A binder for this BlaI/MecI/CopY family transcriptional regulator from Christensenella faces a mixed surface. The largely helical site sets aliphatic and aromatic side chains among acidic and basic ones, so a partner must cover the nonpolar patches without stranding the charges beside them. All structures and effects on binding described here came from prediction, with no laboratory measurement.

Target sequence: MKRLTDSEWIILNALWDRKPQSMKQIVAAVKEQGSVTWGYKTYHTYLRNMCEKGLITSEERNLKDKLYSAAVSREEAMKAESDSIVTRSNYFGSVGRLVLTMAENNQLTQEDREELVKLAKMLEGGGK

Starting binder: SDSQKQEAADIILERLDKLEKSLYDKKNRKLYFALLGIFAEKFIDVEPSEKNKDLKEKYKKLVQ

Predicted structure:
Amino acid sequence: MKRLTDSEWIILNALWDRKPQSMKQIVAAVKEQGSVTWGYKTYHTYLRNMCEKGLITSEERNLKDKLYSAAVSREEAMKAESDSIVTRSNYFGSVGRLVLTMAENNQLTQEDREELVKLAKMLEGGGK
Amino acid sequence: SDSQKQEAADIILERLDKLEKSLYDKKNRKLYFALLGIFAEKFIDVEPSEKNKDLKEKYKKLVQ
């Protein structure tokens, strides 16, 4: 399968490890994460498109309500990302990419950042 | 050294494990797959500390 888009990661993360969810429940879960601010129209569009792509399934609970479930696992999504040409090509510039990606990650604690800097230094020194 | 390689492997595996539930965040996802690439390239045959042997097998399967 193809790697997921950013929005597909967000929606699927709201569905993984949970019972089938309504759109309102998906909206609440995504808001709790604080990652995006989308209107209901945007959620409708993503859910419809993801059903068509086979990434999620829907079932009707009643005339106005649908419940959604992930049709792909977190592991399958990670595998697709790992196998992509973009991800595999990045393996070959790995230390530089590590330094760049940790530097731009504003969710790392100072302790976590120091640990990753230590790792980067070990990788450069390991070539001696 | 083998001790330094084991320590690096442990750092990578533990960070991958911590990031796995936050891949909805693009910055965490970029960092995750950068680390996974380093693991695949340089550490797939490196033996980690005992506590991380299961994580190594998990990520070894992911990249194969």

Each step made substitutions in the binder and was compared with the parent sequence, the best design up to that point.

## Step 1: Positions 29 and 64

R29->G and Q64->E were introduced together. R29 had formed a salt bridge with target D6 and lain against W9, while Q64 had a backbone hydrogen bond to K79. The calculation strongly disfavored the pair, and no reliable complex emerged. Glycine supplies neither charge nor bulk and destabilizes helices, making it the likelier cause.

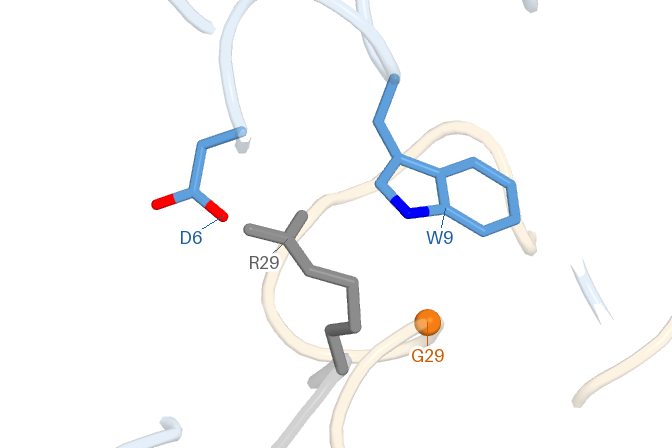
R29->G near target D6 and W9, with the old side chain gray, the new one orange and target residues blue. These views use one predicted model apiece and draw its polar contacts as dashes; the text follows the consensus of the predictions, so the two can differ.

## Step 2: Positions 21, 29 and 33

Next came K21->Q, R29->Q and F33->H. K21 had only grazed the target, R29 held target D6 and W9, and F33 rested on M78, E81 and S82. A large predicted loss followed, with the binder's placement uncertain. Neutralizing the arginine and making the ring more polar could each have contributed.

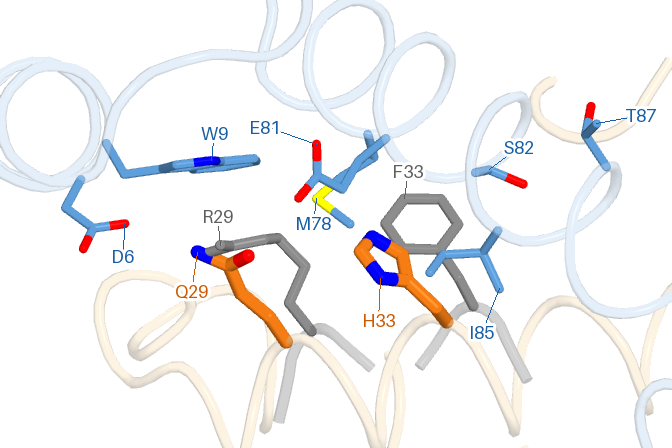
F33->H and R29->Q near target D6, W9, M78, E81 and S82.

## Step 3: Along helix 2

K27->I, L35->Q and L36->T replaced residues that touched target N105, L98 and, faintly, S82, respectively. The variant was heavily disfavored and could not be placed reliably. Glutamine may have suited the nonpolar L98 poorly, and the two β-branched newcomers may have weakened the helix.

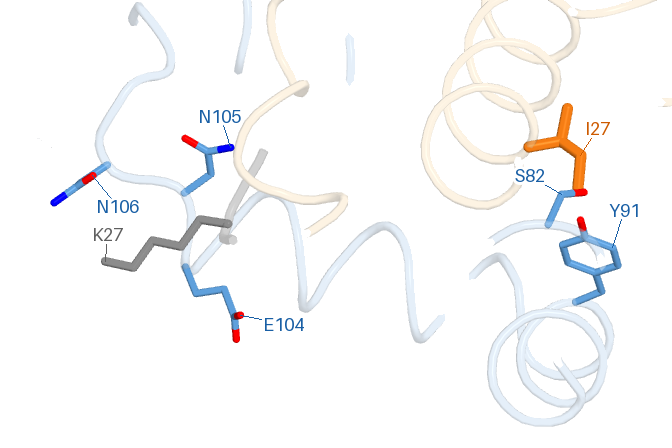
K27->I, overlaid on the earlier pose, near target E104, N105 and N106.

## Step 4: Position 37

G37->V added a side chain where there had been no lasting target contact. It was disfavored by the calculation. Valine reached target I85 and binder F33 gained W9, but binder D25, K27 and L31 lost contacts with Q107, N105 and L108. The branched side chain probably nudged the helix away from that target loop.

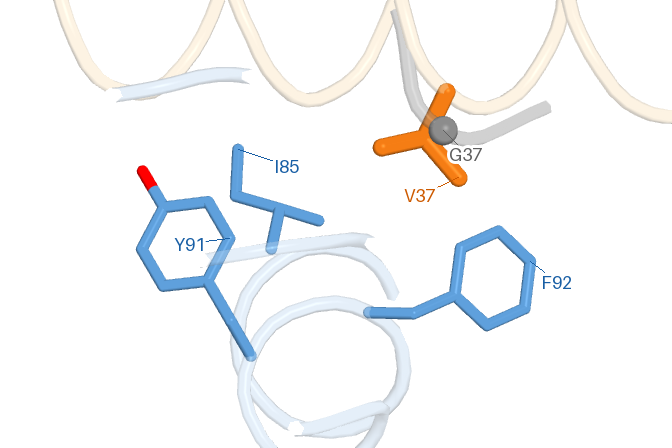
G37->V near target I85, Y91 and F92.

## Step 5: Positions 29, 31 and 42

This step combined R29->V, L31->Y and K42->W. Besides R29's hold on target D6 and W9, L31 had nestled among T101, M102, L108 and L116, while K42 skimmed S94 and L123. The predicted loss was large, leaving no dependable arrangement. The missing charge or crowding by the new rings could explain it.

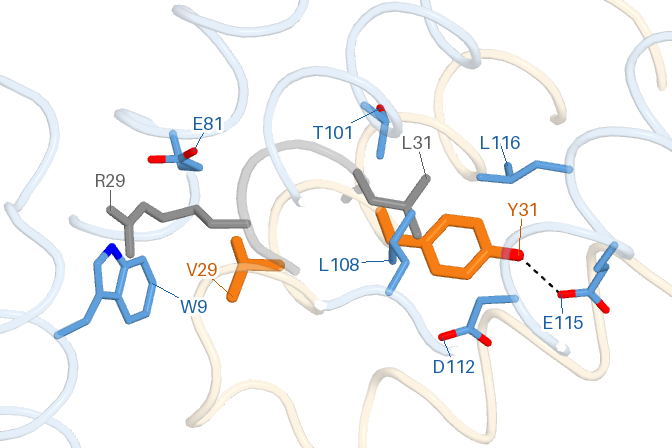
L31->Y and R29->V near target W9, T101, L108 and L116.

## Step 6: Positions 8, 21 and 61

A8->M, K21->D and K61->E altered residues in only light contact: A8 with target L119 and M122, K21 with N13, D17 and R74, and K61 with K79. The outcome was a predicted loss. M8 settled against L119, M122 and L123, but binder D25 and K27 released Q107 and N105. Those losses, or the two charge reversals, may have outweighed the added packing.

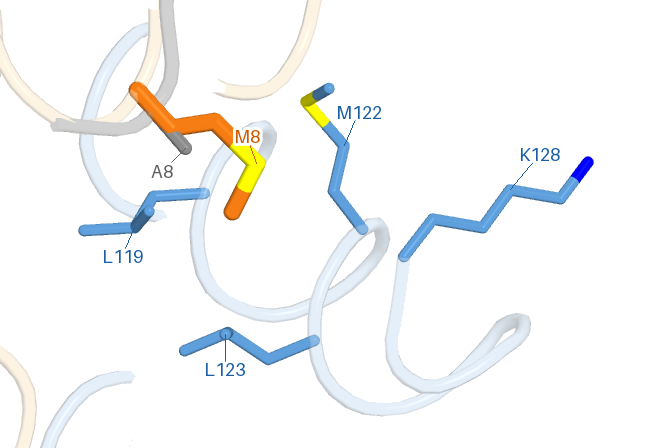
A8->M near target L119, M122 and L123.

## Step 7: Positions 28 and 62

N28->R replaced a hydrogen-bond partner of target N105 and Q107, and L62->I a residue lying on M78 and K79. The calculation favored the pair, which entered the parent sequence. R28 made a backbone hydrogen bond to N106, I62 met E75 and M78, and binder F33 gained W9, although D25 lost Q107. A slightly better seating is plausible, but neither substitution could be credited alone.

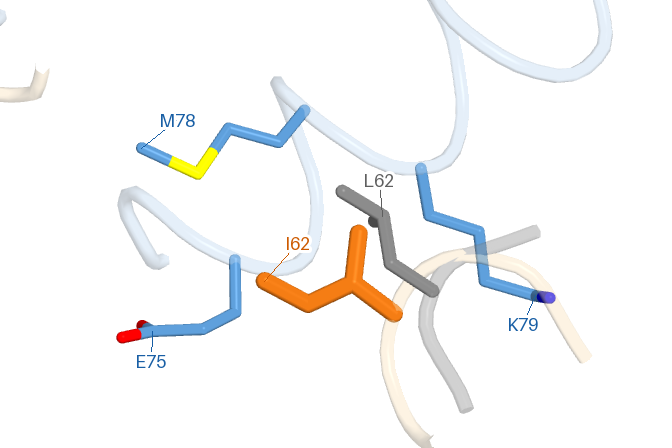
L62->I near target E75, M78 and K79.

## Step 8: Positions 26, 29 and 38

K26->R, R29->D and I38->M were tried together. K26 and R29 had both paired with target D6, and I38 had touched V95 and L123. The combination was strongly disfavored, and no trustworthy complex resulted. Aspartate would be expected to repel D6, although the other substitutions may have shared the cost.

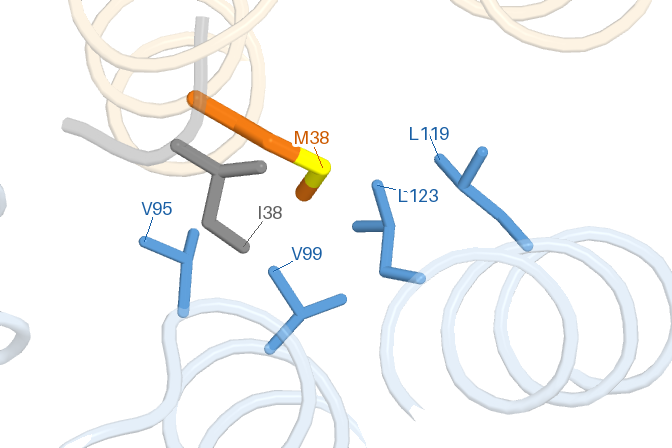
I38->M near target V95, V99, L119 and L123.

## Step 9: Positions 12 and 36

I12->L changed a neighbor of target L119, and L36->Y enlarged a residue that scarcely reached S82. A predicted loss resulted. L12 kept L119, Y36 pressed against S82, and binder L35 gained L116, so the contacts did not explain the decline.

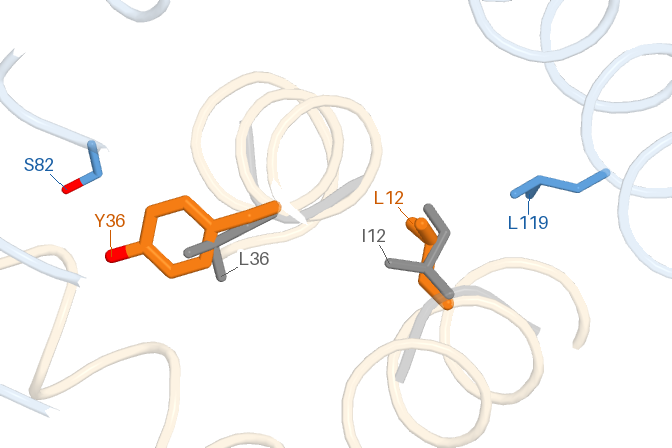
I12->L and L36->Y near target L119 and S82.

## Step 10: Position 15

R15->Q removed the charge behind salt bridges to target D112 and E115. This single substitution gave a predicted gain and was carried forward. Q15 hydrogen-bonded to both acids and touched L116, which binder L35 also reached, while R28 and L31 gained contacts with N105. Exposed salt bridges often contribute little, and the shorter amide probably let the binder sit closer while retaining both polar partners.

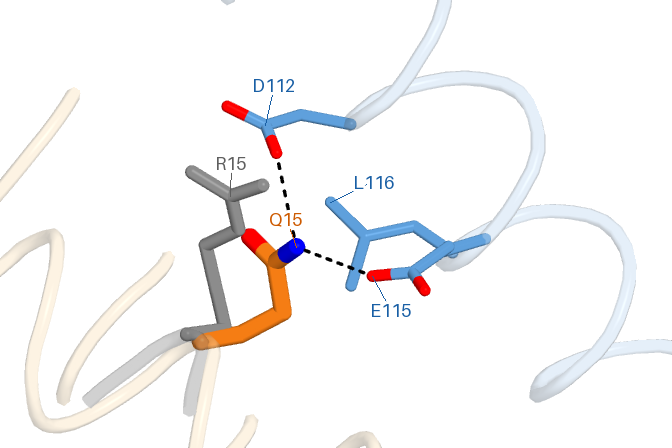
R15->Q near target D112, E115 and L116.

## Step 11: Positions 29 and 34

R29->K kept a positive charge facing target D6 and W9, while A34->M lengthened a residue touching R97. The calculation disfavored the pair. K29 preserved both contacts and M34 reached L98, V99 and M102, but binder Q15 lost its bond to E115, and the backbone bonds of K27 and R28 moved from N105 to N106. Methionine's bulk may have displaced the helix, though lysine could also have been a weaker stand-in.

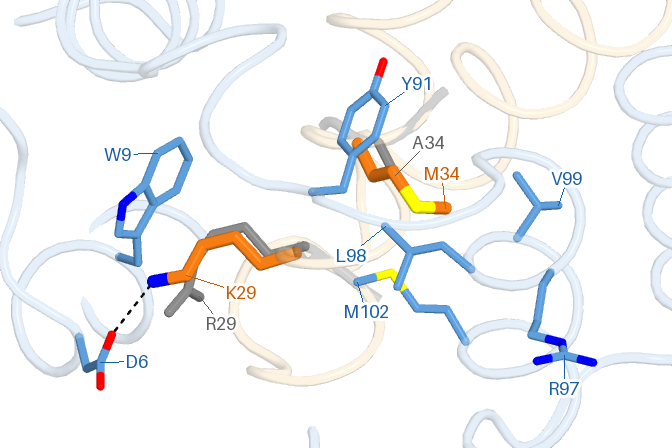
A34->M and R29->K near target D6, W9, L98, V99 and M102.

## Step 12: Positions 32, 37 and 41

Y32->F, G37->A and E41->N came together. Y32 had lain on target M78, G37 had hovered near Y91, F92 and G93, and E41 had touched G93. The set was favored and joined the parent sequence. F32 kept M78, A37 met Y91, and N41 had no persistent partner. Alanine may have steadied the helix while filling a gap too small for valine, and phenylalanine may have better suited the methionine, but their shares were not separated.

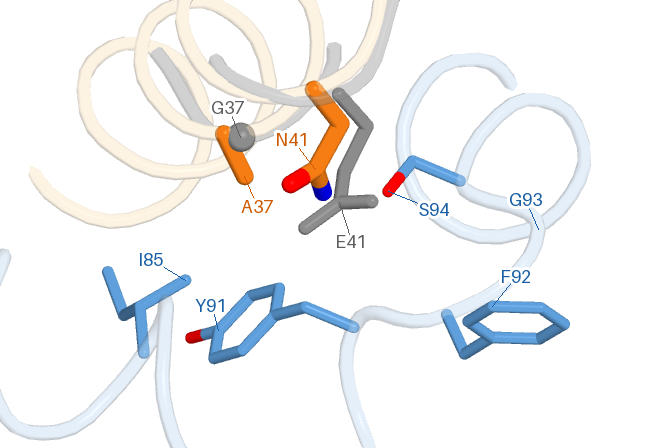
G37->A and E41->N near target Y91, F92, G93 and S94.

## Step 13: Positions 32 and 37

F32->Y and A37->S each added a hydroxyl, to residues contacting target M78 and Y91 respectively. The predicted loss was large. Y32 still touched M78, but S37 left Y91 and merely brushed I85 and R88, while binder I62 lost K79. Since earlier parents had carried tyrosine, serine was the stronger suspect, perhaps through the cost of burying its hydroxyl.

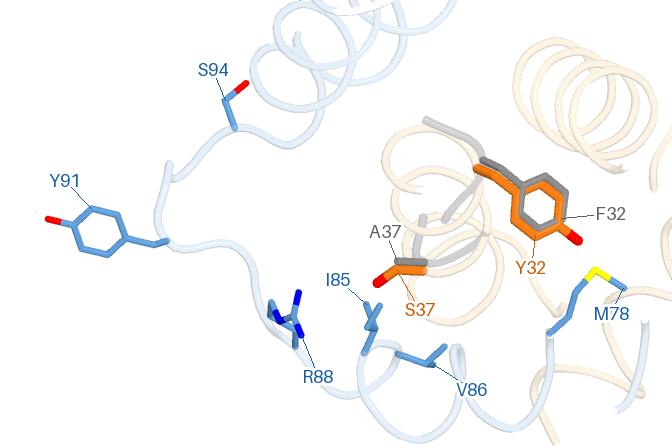
A37->S and F32->Y near target M78, I85, R88 and Y91.

## Step 14: Position 4

Q4->I made a marginal neighbor of target M122 nonpolar. The calculation was essentially indifferent, and the parent sequence was retained. I4 and binder I11 both gained contact with M122, but this patch was probably too peripheral to matter much.

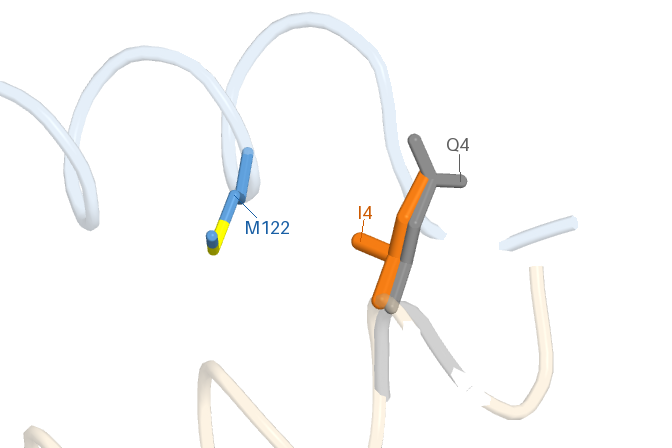
Q4->I near target M122.

## Step 15: Positions 27 and 35

K27->R altered a residue with a backbone bond to target N105, and L35->E one nestled against L98 and L116. The pair was sharply disfavored. The binder shifted, leaving R27 without a stable partner and E35 loosely near target R3 and R88, while binder I11 and Q15 lost E115 and D112. The likeliest cause was a carboxylate that could not be buried against leucines.

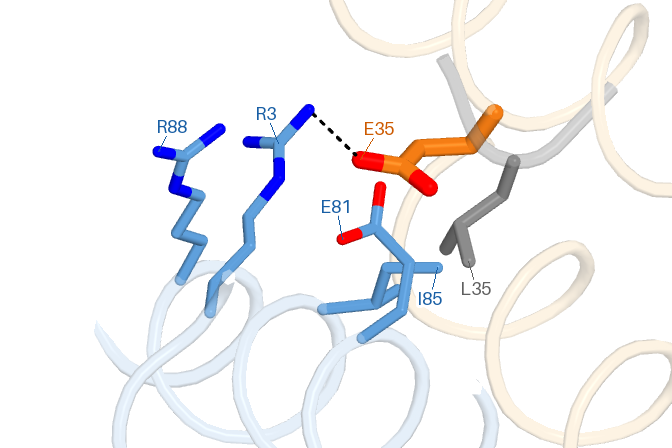
L35->E, with the old binder overlaid on the new pose, near target R3, E81, I85 and R88.

## Step 16: Positions 27 and 29

K27->R was now paired with R29->E, at the residues engaging target N105 and the D6 and W9 patch, respectively. The calculation returned a large loss. R27 bonded to N105 and N106, and E29 hydrogen-bonded to W9 but lay close to acidic D6 and E81. Repulsion probably dominated, consistent with the other steps that removed this positive charge.

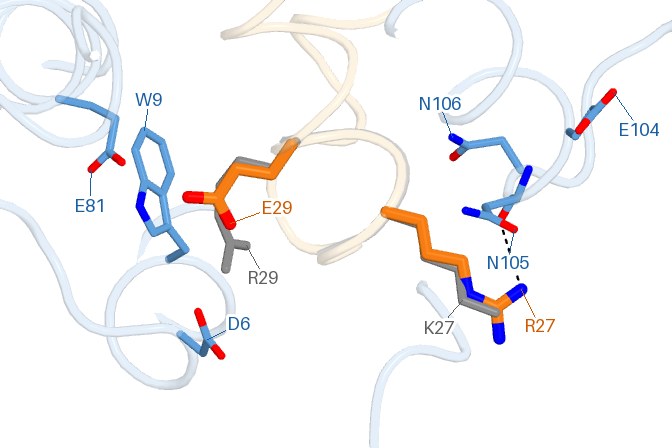
R29->E and K27->R near target D6, W9, E81, N105 and N106.

## Step 17: Positions 21, 33 and 35

The substitutions were K21->M, F33->Y and L35->M. K21 had been peripheral, F33 had fitted among target W9, M78, E81 and I85, and L35 had spanned L98 and L116. A large predicted loss ensued. M21 touched R74, Y33 hydrogen-bonded to the M78 backbone but gave up W9 and I85, and M35 lost L98. The new contacts apparently could not replace that nonpolar packing.

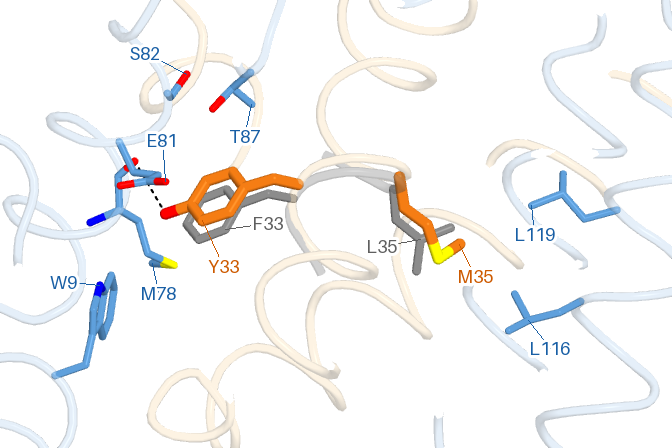
F33->Y and L35->M near target W9, M78, E81, S82 and L116.

## Step 18: Positions 28, 31 and 37

R28->N, L31->M and A37->F were combined. R28 had a backbone bond to target N105, L31 touched T101, N105, L108 and L116, and A37 met Y91. The variant was disfavored. N28 had no lasting contact, M31 touched only M102 and L116, and F37 lay against I85, as valine had. The large ring may have pushed the helix off the target loop, though all three changes could have contributed.

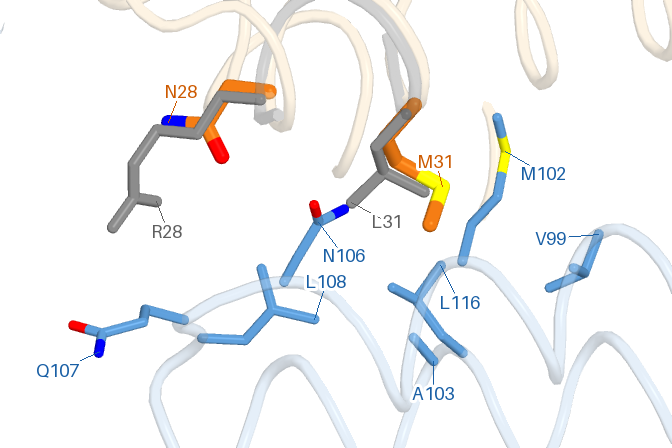
L31->M and R28->N near target M102, N106, L108 and L116.

## What the site asks of a binder

The best design was that of step 12, carrying R15->Q, N28->R, Y32->F, G37->A, E41->N and L62->I. It showed a large predicted gain over the start, with a confidently modelled interface.

Final binder: SDSQKQEAADIILEQLDKLEKSLYDKKRRKLFFALLAIFANKFIDVEPSEKNKDLKEKYKKIVQ

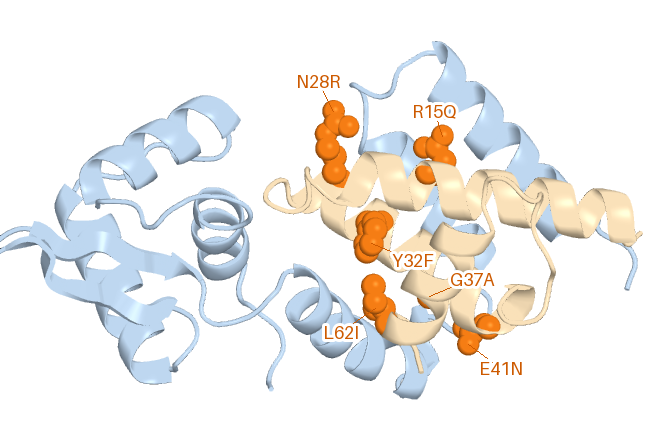
The final complex, with the target pale blue, the binder pale orange and side chains differing from the start as orange spheres.

Binder helix 2 carried much of the interface. The predictions favored a positive charge at 29, preferably arginine, facing target D6 and W9, and phenylalanine at 33 among W9, M78 and I85. They favored leucines at 31 and 35 against the patch formed by target L98, L108 and L116, and a small nonpolar residue at 37 beside Y91. Binder F32 and I62 covered target M78, while I11, I12 and I38 covered L119 and L123. At 15, glutamine was preferred to arginine opposite target D112 and E115.

The calculations argued against neutral or acidic residues at 29, polar groups at 33, 35 or 37, and bulk at 34 or 37, although most of that evidence came from combined substitutions. Extra nonpolar contact brought no predicted gain at the edge of the site, and often accompanied a loss when the hold on the target's N105 loop was disturbed.